Scientist: How does a small protein hold on to a surface where greasy side chains, which favor burial, lie among charged ones, which favor water? That is the problem posed by this helix-turn-helix domain-containing protein from Flavobacterium.

The target: MSIDEAKENKIVEKLLALESKHEYLNADFTLPYVAKKIKTNTTYLSYVVNKRFGKSFGEYSNELKINYVINEMITNHMYRKYSTQAIAESVGFKNAVSFAKSFRKRTGVSPAQFANNI

The starting minibinder, of 70 residues: MTREEWIKMAVEQVRKQAKENGGRPYTDEELEIFVLATAGPGDGSPAKFTEEEWEAVKKRFRELLKRMQA

Modelled complex:
Amino acid sequence: MSIDEAKENKIVEKLLALESKHEYLNADFTLPYVAKKIKTNTTYLSYVVNKRFGKSFGEYSNELKINYVINEMITNHMYRKYSTQAIAESVGFKNAVSFAKSFRKRTGVSPAQFANNI
Amino acid sequence: MTREEWIKMAVEQVRKQAKENGGRPYTDEELEIFVLATAGPGDGSPAKFTEEEWEAVKKRFRELLKRMQA
């Protein structure tokens, strides 16, 4: 393992720790905030996320949020009763439109359609 | 642990949670697809999925959802 790989692995490890704490549900889970929290800079964090996950930080963050919603809908009947707007806000999306767009991109269906059929 | 061991544990966890929280009794196929579709960094899985594996999982997930809409 090269020195560069060891450095990247440490960033990934710190990201995984934040993920396990569901920190990505906070609307403030942004590139600058996370870079500061894990003691690196925004350029390097963006680079590692791109190299290791093949995504921009925004894409990475959105996917974490969408995966959380899918799991909650599958396992929690009450969660499926929330409006698309309420869910979007609870996982830190700016609005229901952007949330639904991201959800459809990942799943092929709207949040409402998914909730109604599972 | 192996990916297979992780999938088995995650499937049983989702099955139990769904049962406890009013979810329907999902089939083994549905649960595996759901677990795989929500896999990613920080999910506790021991191995990273390749880009090709991710595309295959997404395809299975979308196909499952189309069948559920019918």

Colleague: Every structure and binding effect here is a computed estimate, still needing experimental confirmation. Mutations are always in the binder, and each trial is compared with the incumbent, the best design so far.

Scientist: Take leucine in place of Arg62, which grazes target Thr107 and Gly108 from helix 3. With only that difference, would binding stay the same?

Colleague: Yes, predicted binding is about the same, so the start remains the incumbent. Leucine rests against target Gly108, and the arginine's charge appears dispensable.

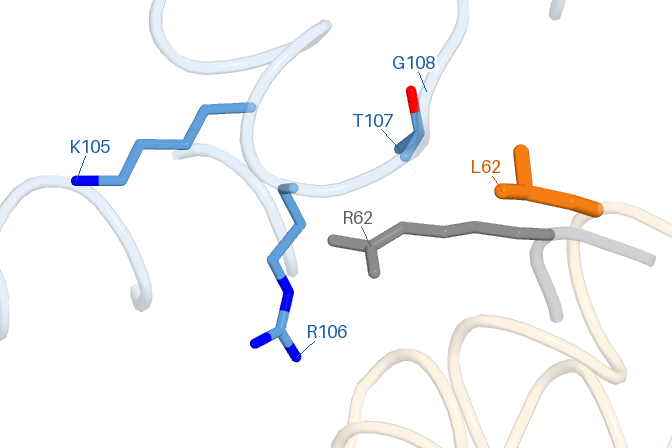
Leucine (orange) in place of Arg62 (gray), with target Thr107 and Gly108 (blue). Here and below, any dashes link polar atoms that lie close in one sampled model; the text goes by what most predictions agree on, which may be fewer bonds.

Scientist: Next come phenylalanine in place of Ala18, tryptophan in place of Arg62 and tyrosine in place of Gln69. Ala18 in helix 1 meets target Thr75, and Gln69 in helix 3 meets target Asn117. Is association disrupted?

Colleague: Yes, severely, in the prediction. No reliable pose emerges. The added aromatic bulk may crowd the interface, but no single ring can be blamed.

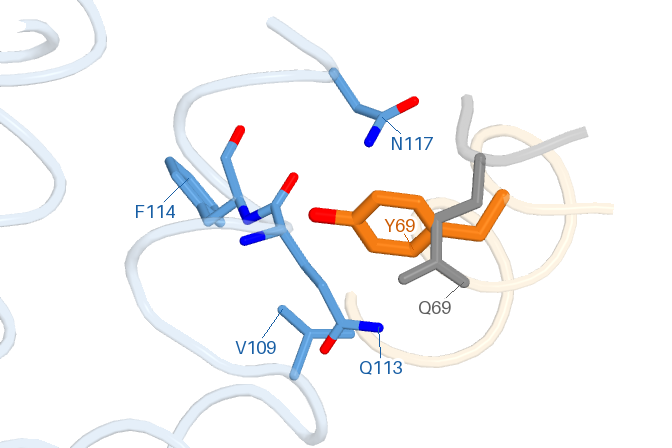
Tyrosine in place of Gln69, with target Phe114 and Asn117.

Scientist: Consider glutamine in place of Asn21, glutamine in place of Phe34 and phenylalanine in place of Leu65. On the target, the first site touches Asn76 and His77, the second Ile74, and the third Val109 and Phe114. Does binding improve?

Colleague: No, predicted binding declines sharply, and the binder's placement is uncertain. Putting a polar amide beside target Ile74 is one possible cause.

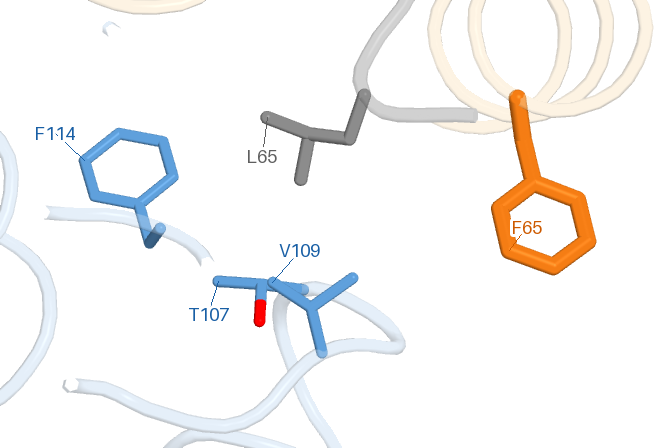
Phenylalanine in place of Leu65, laid onto the earlier design's pose, with target Val109 and Phe114.

Scientist: Does tryptophan in place of Phe34, the helix 2 contact with target Ile74, hurt or help?

Colleague: It hurts predicted binding and leaves no dependable pose. Both residues are aromatic, so the larger indole may simply fit poorly.

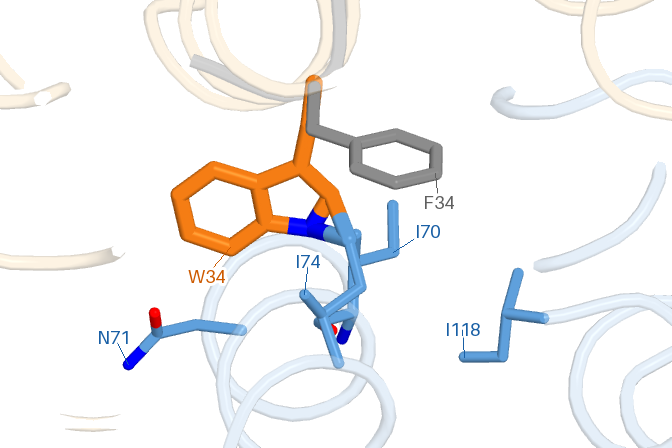
Tryptophan in place of Phe34, with target Ile70, Ile74 and Ile118.

Scientist: Ala37 in helix 2 hydrogen-bonds through its backbone to target Arg106. Give me a call on leucine in place of Ala37: keep, cut or indifferent?

Colleague: Keep; predicted binding improves greatly, making this the incumbent. The backbone bond persists and binder Gln69 gains a hydrogen bond to target Asn117, though some helix 3 packing goes. Leucine may fill space or steady the fold, but the contacts don't explain so large a gain.

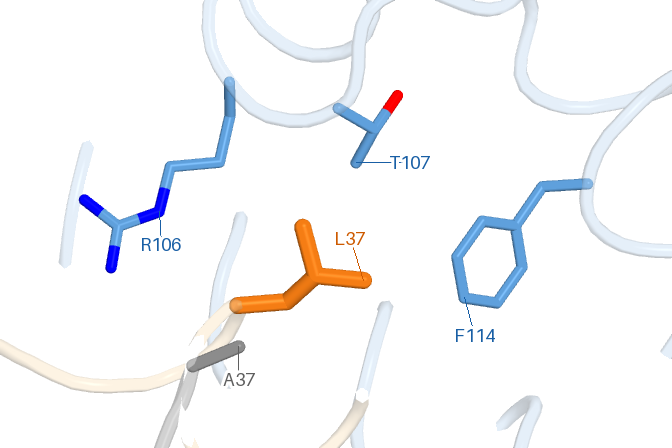
Leucine in place of Ala37, with target Arg106, Thr107 and Phe114.

Scientist: In helix 3, Phe61 now lies against target Phe114 and Ile118, and Met68 against that same isoleucine. With tyrosine in place of Phe61 and leucine in place of Met68, would binding stay the same?

Colleague: No, it is predicted to decrease. Tyrosine meets target Val109 and Phe114, while leucine only brushes target Asn117. Neither reaches target Ile118, and binder Asn21 loses its backbone bond to target His77. Either loss could contribute.

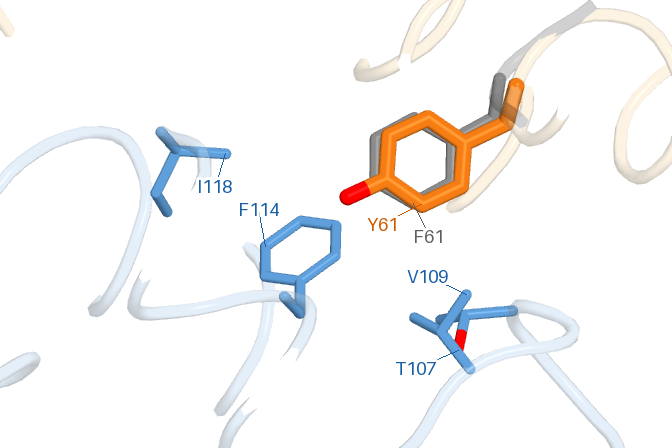
Tyrosine in place of Phe61, with target Val109, Phe114 and Ile118.

Scientist: Now take arginine in place of Ala10, valine in place of Pro41 and arginine in place of Trp54. Ala10 has no lasting contact, loop residue Pro41 touches target Phe53 and Tyr60, and Trp54 leans on target Arg106. Is association disrupted?

Colleague: No, modelled association is promoted, and all three carry forward. Valine keeps proline's partners, adds target Lys55, Glu63 and Leu64, and bonds to that glutamate through its backbone. Arg10 skims target Asn71, while Arg54 sits near the target's positive Lys55 and Arg106. The backbone NH that proline lacks may help, though its effect isn't isolated.

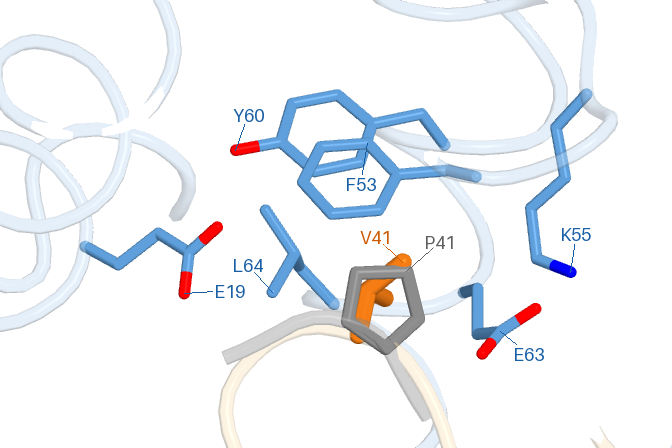
Valine in place of Pro41, with target Phe53, Tyr60, Glu63 and Leu64.

Scientist: Binder Phe61 now touches target Thr107, Phe114 and Ile118. Does tyrosine in place of Phe61, alone, improve on the incumbent?

Colleague: No, predicted binding is on a par, so phenylalanine stays. Tyrosine again meets target Val109 and Phe114. That casts suspicion on leucine at binder position 68 in the earlier pair, although the background has changed.

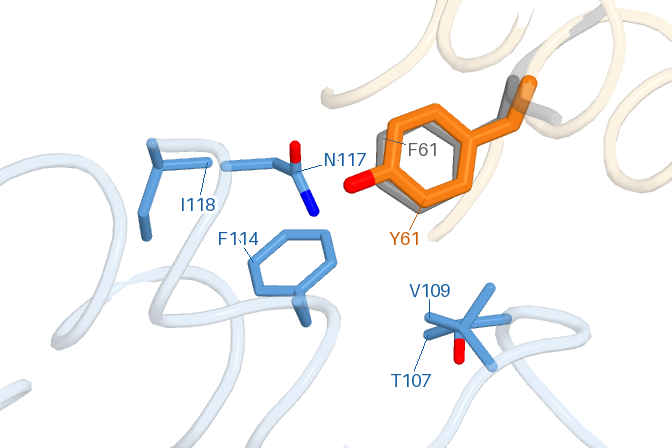
Tyrosine in place of Phe61, with target Thr107, Val109 and Phe114.

Scientist: Try phenylalanine in place of Tyr26, glutamate in place of Phe34 and lysine in place of Leu37. The loop tyrosine bonds to the backbone of target Ile74, Phe34 contacts target Ile74 and Ile118, and Leu37 bonds to target Arg106. Hurt or help?

Colleague: They hurt badly in the prediction, with no trustworthy pose. Plausibly, removing a bonding hydroxyl while charging two hydrophobic positions costs too much, since charges resist leaving water.

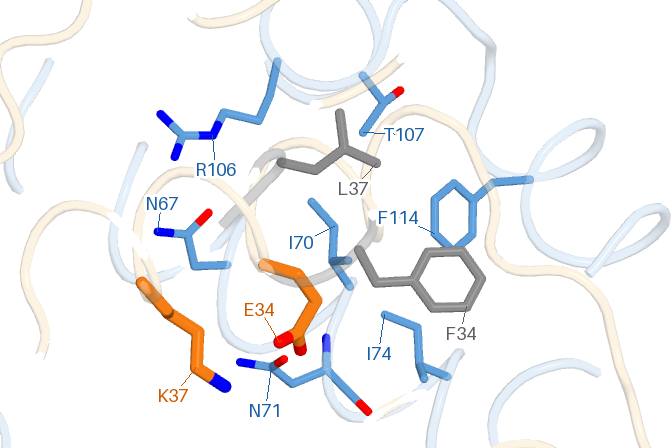
Lysine in place of Leu37 and glutamate in place of Phe34, laid onto the earlier design's pose, with target Ile74 and Arg106.

Scientist: Asn21 in helix 1 now only grazes target Thr75, Asn76 and His77, and Gly23 in the following loop has no steady partner. Your call on arginine in place of Asn21 with valine in place of Gly23?

Colleague: Keep; computed binding improves, and both join the incumbent. Arginine forms a salt bridge with target Glu72 and a hydrogen bond to target Thr75. Valine covers target Thr75 and His77, and binder Tyr26 gains a bond to target Arg80. The longer side chains probably span gaps their predecessors leave open.

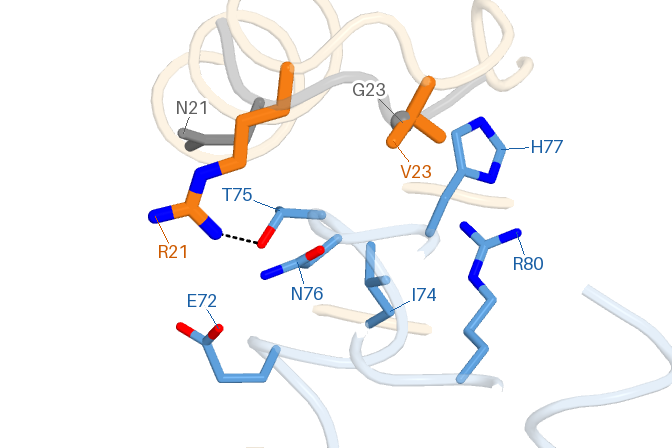
Arginine in place of Asn21 and valine in place of Gly23, with target Glu72, Thr75 and His77.

Scientist: Gln17 in helix 1 shares target Thr75 with that valine. With threonine in place of Gln17 and glutamine in place of Val23, would binding stay the same?

Colleague: Yes, roughly, by prediction, so neither is adopted. Both still touch target Thr75, and glutamine hydrogen-bonds to the target's Arg80 and His77 backbone. Those bonds may merely replace bonds to water.

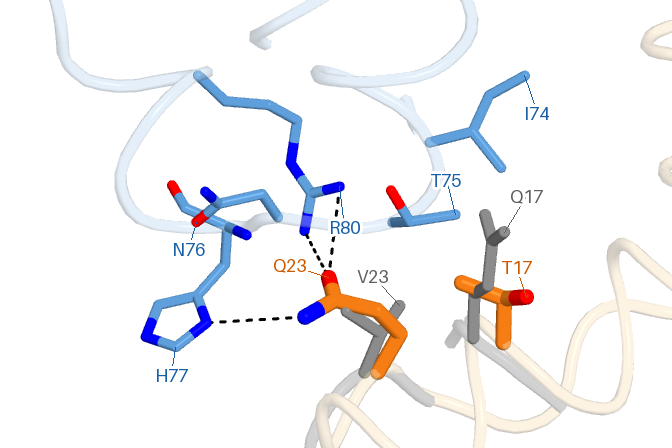
Glutamine in place of Val23 and threonine in place of Gln17, with target Thr75, His77 and Arg80.

Scientist: Binder Val41 currently sits against target Glu63 and Leu64. Does leucine in place of Val41 disrupt association?

Colleague: No, modelled association is essentially unaffected, and valine stays. Leucine also reaches target Lys55, but the smaller side chain apparently suffices.

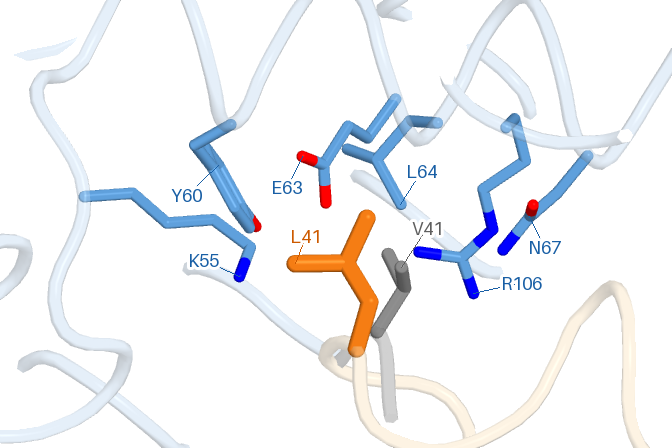
Leucine in place of Val41, with target Lys55, Glu63 and Leu64.

Scientist: Loop residue Arg24 brushes target Ile118, and Arg54 in helix 3 lies near the like charge of target Arg106. Does isoleucine in place of Arg24 with tyrosine in place of Arg54 improve binding?

Colleague: No, predicted binding is level, and the incumbent stands. Tyrosine rests on target Arg106 and isoleucine skims target His77, while binder Tyr26 loses its bond to target Ile74. Relief of repulsion may be offset by that loss.

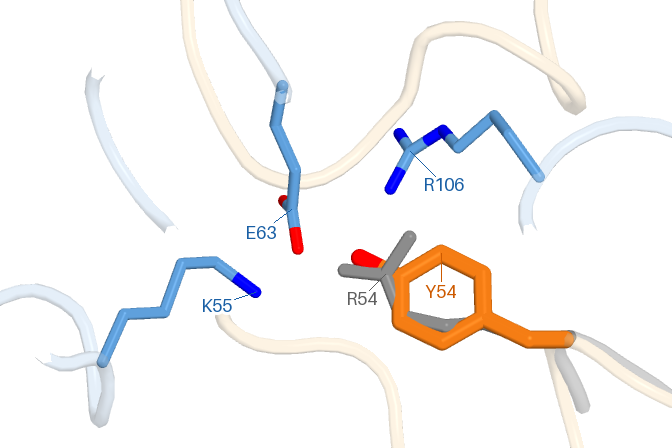
Tyrosine in place of Arg54, with target Lys55 and Arg106.

Scientist: Loop residue Ala39 bonds through its backbone to target Arg106. Does methionine in place of Ala39 hurt or help?

Colleague: Neither, in the prediction, so alanine remains. The bond survives, presumably because it needs nothing from the side chain.

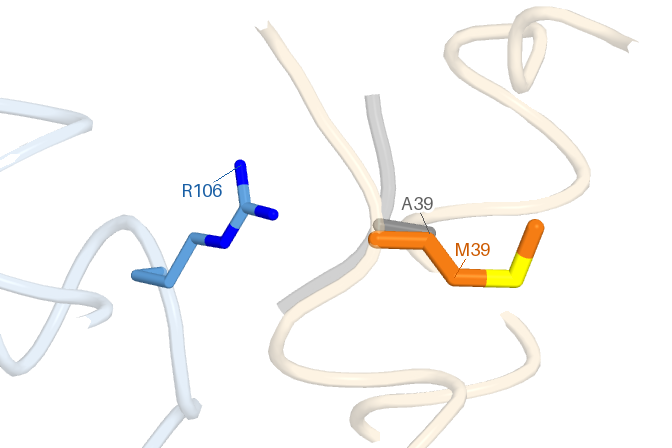
Methionine in place of Ala39, with target Arg106.

Scientist: Binder Arg21 pairs with target Glu72, while Lys58 in helix 3 bonds to the backbone of target Lys105 and lies along target Arg106 and Thr107. Your call on glutamate in place of Arg21 with tyrosine in place of Lys58?

Colleague: Cut; predicted binding worsens greatly. Glutamate still touches target Thr75 but loses the salt bridge and hydrogen bond. Tyrosine bonds to the backbone of target Arg106 instead. Reversing the charge near target Glu72 is a likely cause, though tyrosine may share the blame.

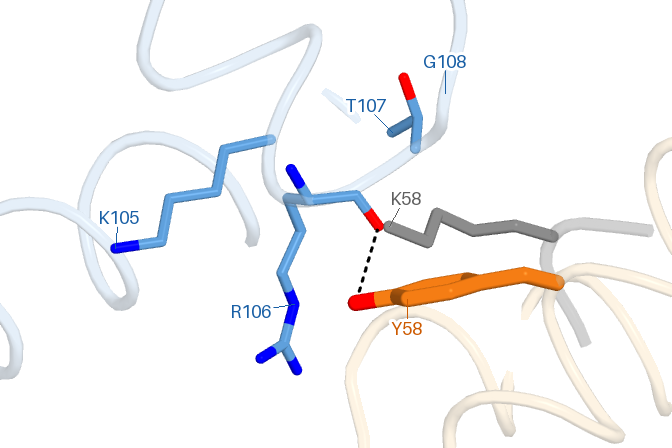
Tyrosine in place of Lys58, with target Lys105, Arg106 and Thr107.

Scientist: Consider proline in place of Phe34, alanine in place of Leu36 and serine in place of Gly40. Phe34 contacts target Ile74 and Ile118, Leu36 has no regular partner, and Gly40 grazes target Lys55, Glu63 and Arg106. Would binding stay the same?

Colleague: No, it is expected to decrease. Serine bonds to target Glu63 and alanine stays out of contact, but proline retains only target Ile74. Losing the aromatic ring and putting proline into helix 2 may outweigh the new bond.

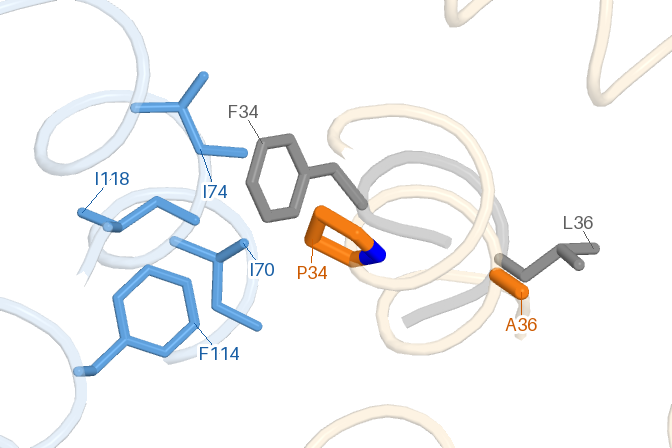
Proline in place of Phe34 and alanine in place of Leu36, with target Ile74 and Ile118.

Scientist: Loop residue Asp43 lies against target Leu16. Does alanine in place of Asp43 disrupt association?

Colleague: No, predicted association is promoted, and this becomes the incumbent. Alanine touches target Leu16 and Phe53, and its backbone bonds to target Glu19. A methyl group probably suits this greasy patch better than a carboxylate, especially with another acid nearby.

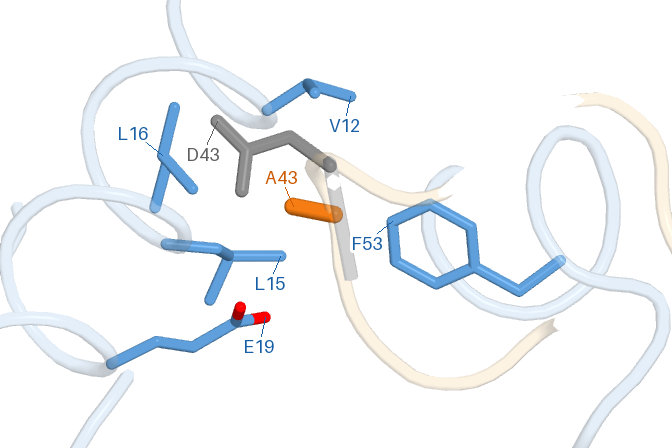
Alanine in place of Asp43, with target Leu16, Glu19 and Phe53.

Scientist: Take glutamate in place of Gln17, glutamate in place of Val23 and serine in place of Thr50. The first two sites touch target Thr75, the second also target His77, and the third nothing consistently. Does binding improve?

Colleague: No, computed binding is comparable, so none is retained. Glu23 forms a salt bridge with target Arg80, but binder Tyr26 loses its bond there, and Glu17 approaches the like charge of target Glu72. Serine finds no partner. Gains and losses may cancel.

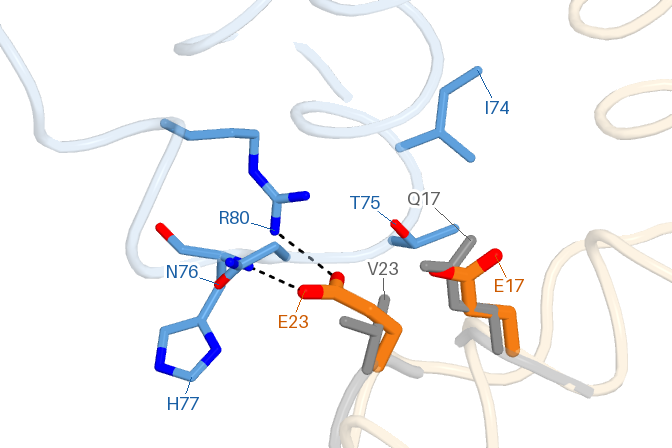
Glutamate in place of both Val23 and Gln17, with target Thr75, His77 and Arg80.

Scientist: What about tyrosine in place of Gln17, aspartate in place of Leu37 and leucine in place of Thr38? On the target, the first site touches Thr75, the second Arg106, and the third Asn67 and Ile70. Hurt or help?

Colleague: They hurt predicted binding severely, although those partners remain and aspartate adds a salt bridge with target Arg106. Binder Phe34 loses target Ile118, and binder Lys58 loses target Lys105 and Arg106. The added charge and bulk on helix 2 may unsettle neighboring contacts.

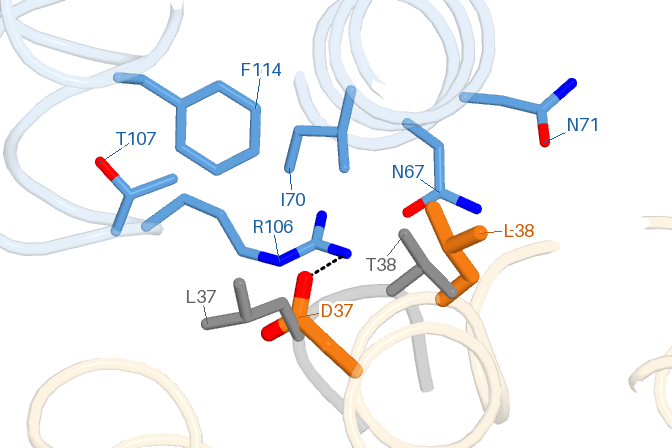
Leucine in place of Thr38 and aspartate in place of Leu37, with target Asn67, Ile70 and Arg106.

Scientist: Which design is best overall?

Colleague: The incumbent carrying Arg10, Arg21, Val23, Leu37, Val41, Ala43 and Arg54. It is predicted to bind far better than the start, with a confidently modelled interface.

Its sequence: MTREEWIKMRVEQVRKQAKERGVRPYTDEELEIFVLLTAGVGAGSPAKFTEEEREAVKKRFRELLKRMQA

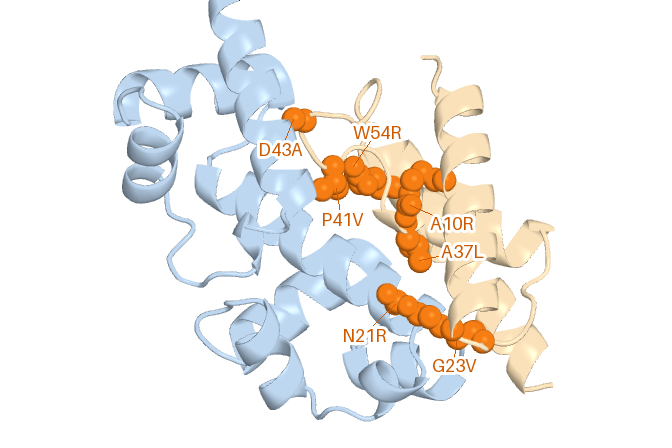
The final complex, with the target pale blue, the binder pale orange and side chains that differ from the start as orange spheres.

Scientist: So what does this target want from a binder?

Colleague: The predictions favor a hydrophobic center: binder Phe34 against target Ile74 and Ile118, leucine at position 37, and binder Phe61 and Met68 against target Phe114 and Ile118, respectively. In the loop after helix 2, they favor valine or leucine at 41 and small, uncharged alanine at 43.

Around that center, the favored design pairs binder Arg21 with target Glu72, and bonds binder Tyr26 and Lys58 to the target's backbone, though the evidence for these comes from combined mutations. Binder positions 23 and 39 appear tolerant.

The predictions disfavor tryptophan at 34, along with combinations that put polar residues or proline there, a charge at 37, or an acid at 21. Extra hydrogen bonds and salt bridges do not reliably improve modelled binding, especially when existing contacts are lost alongside them.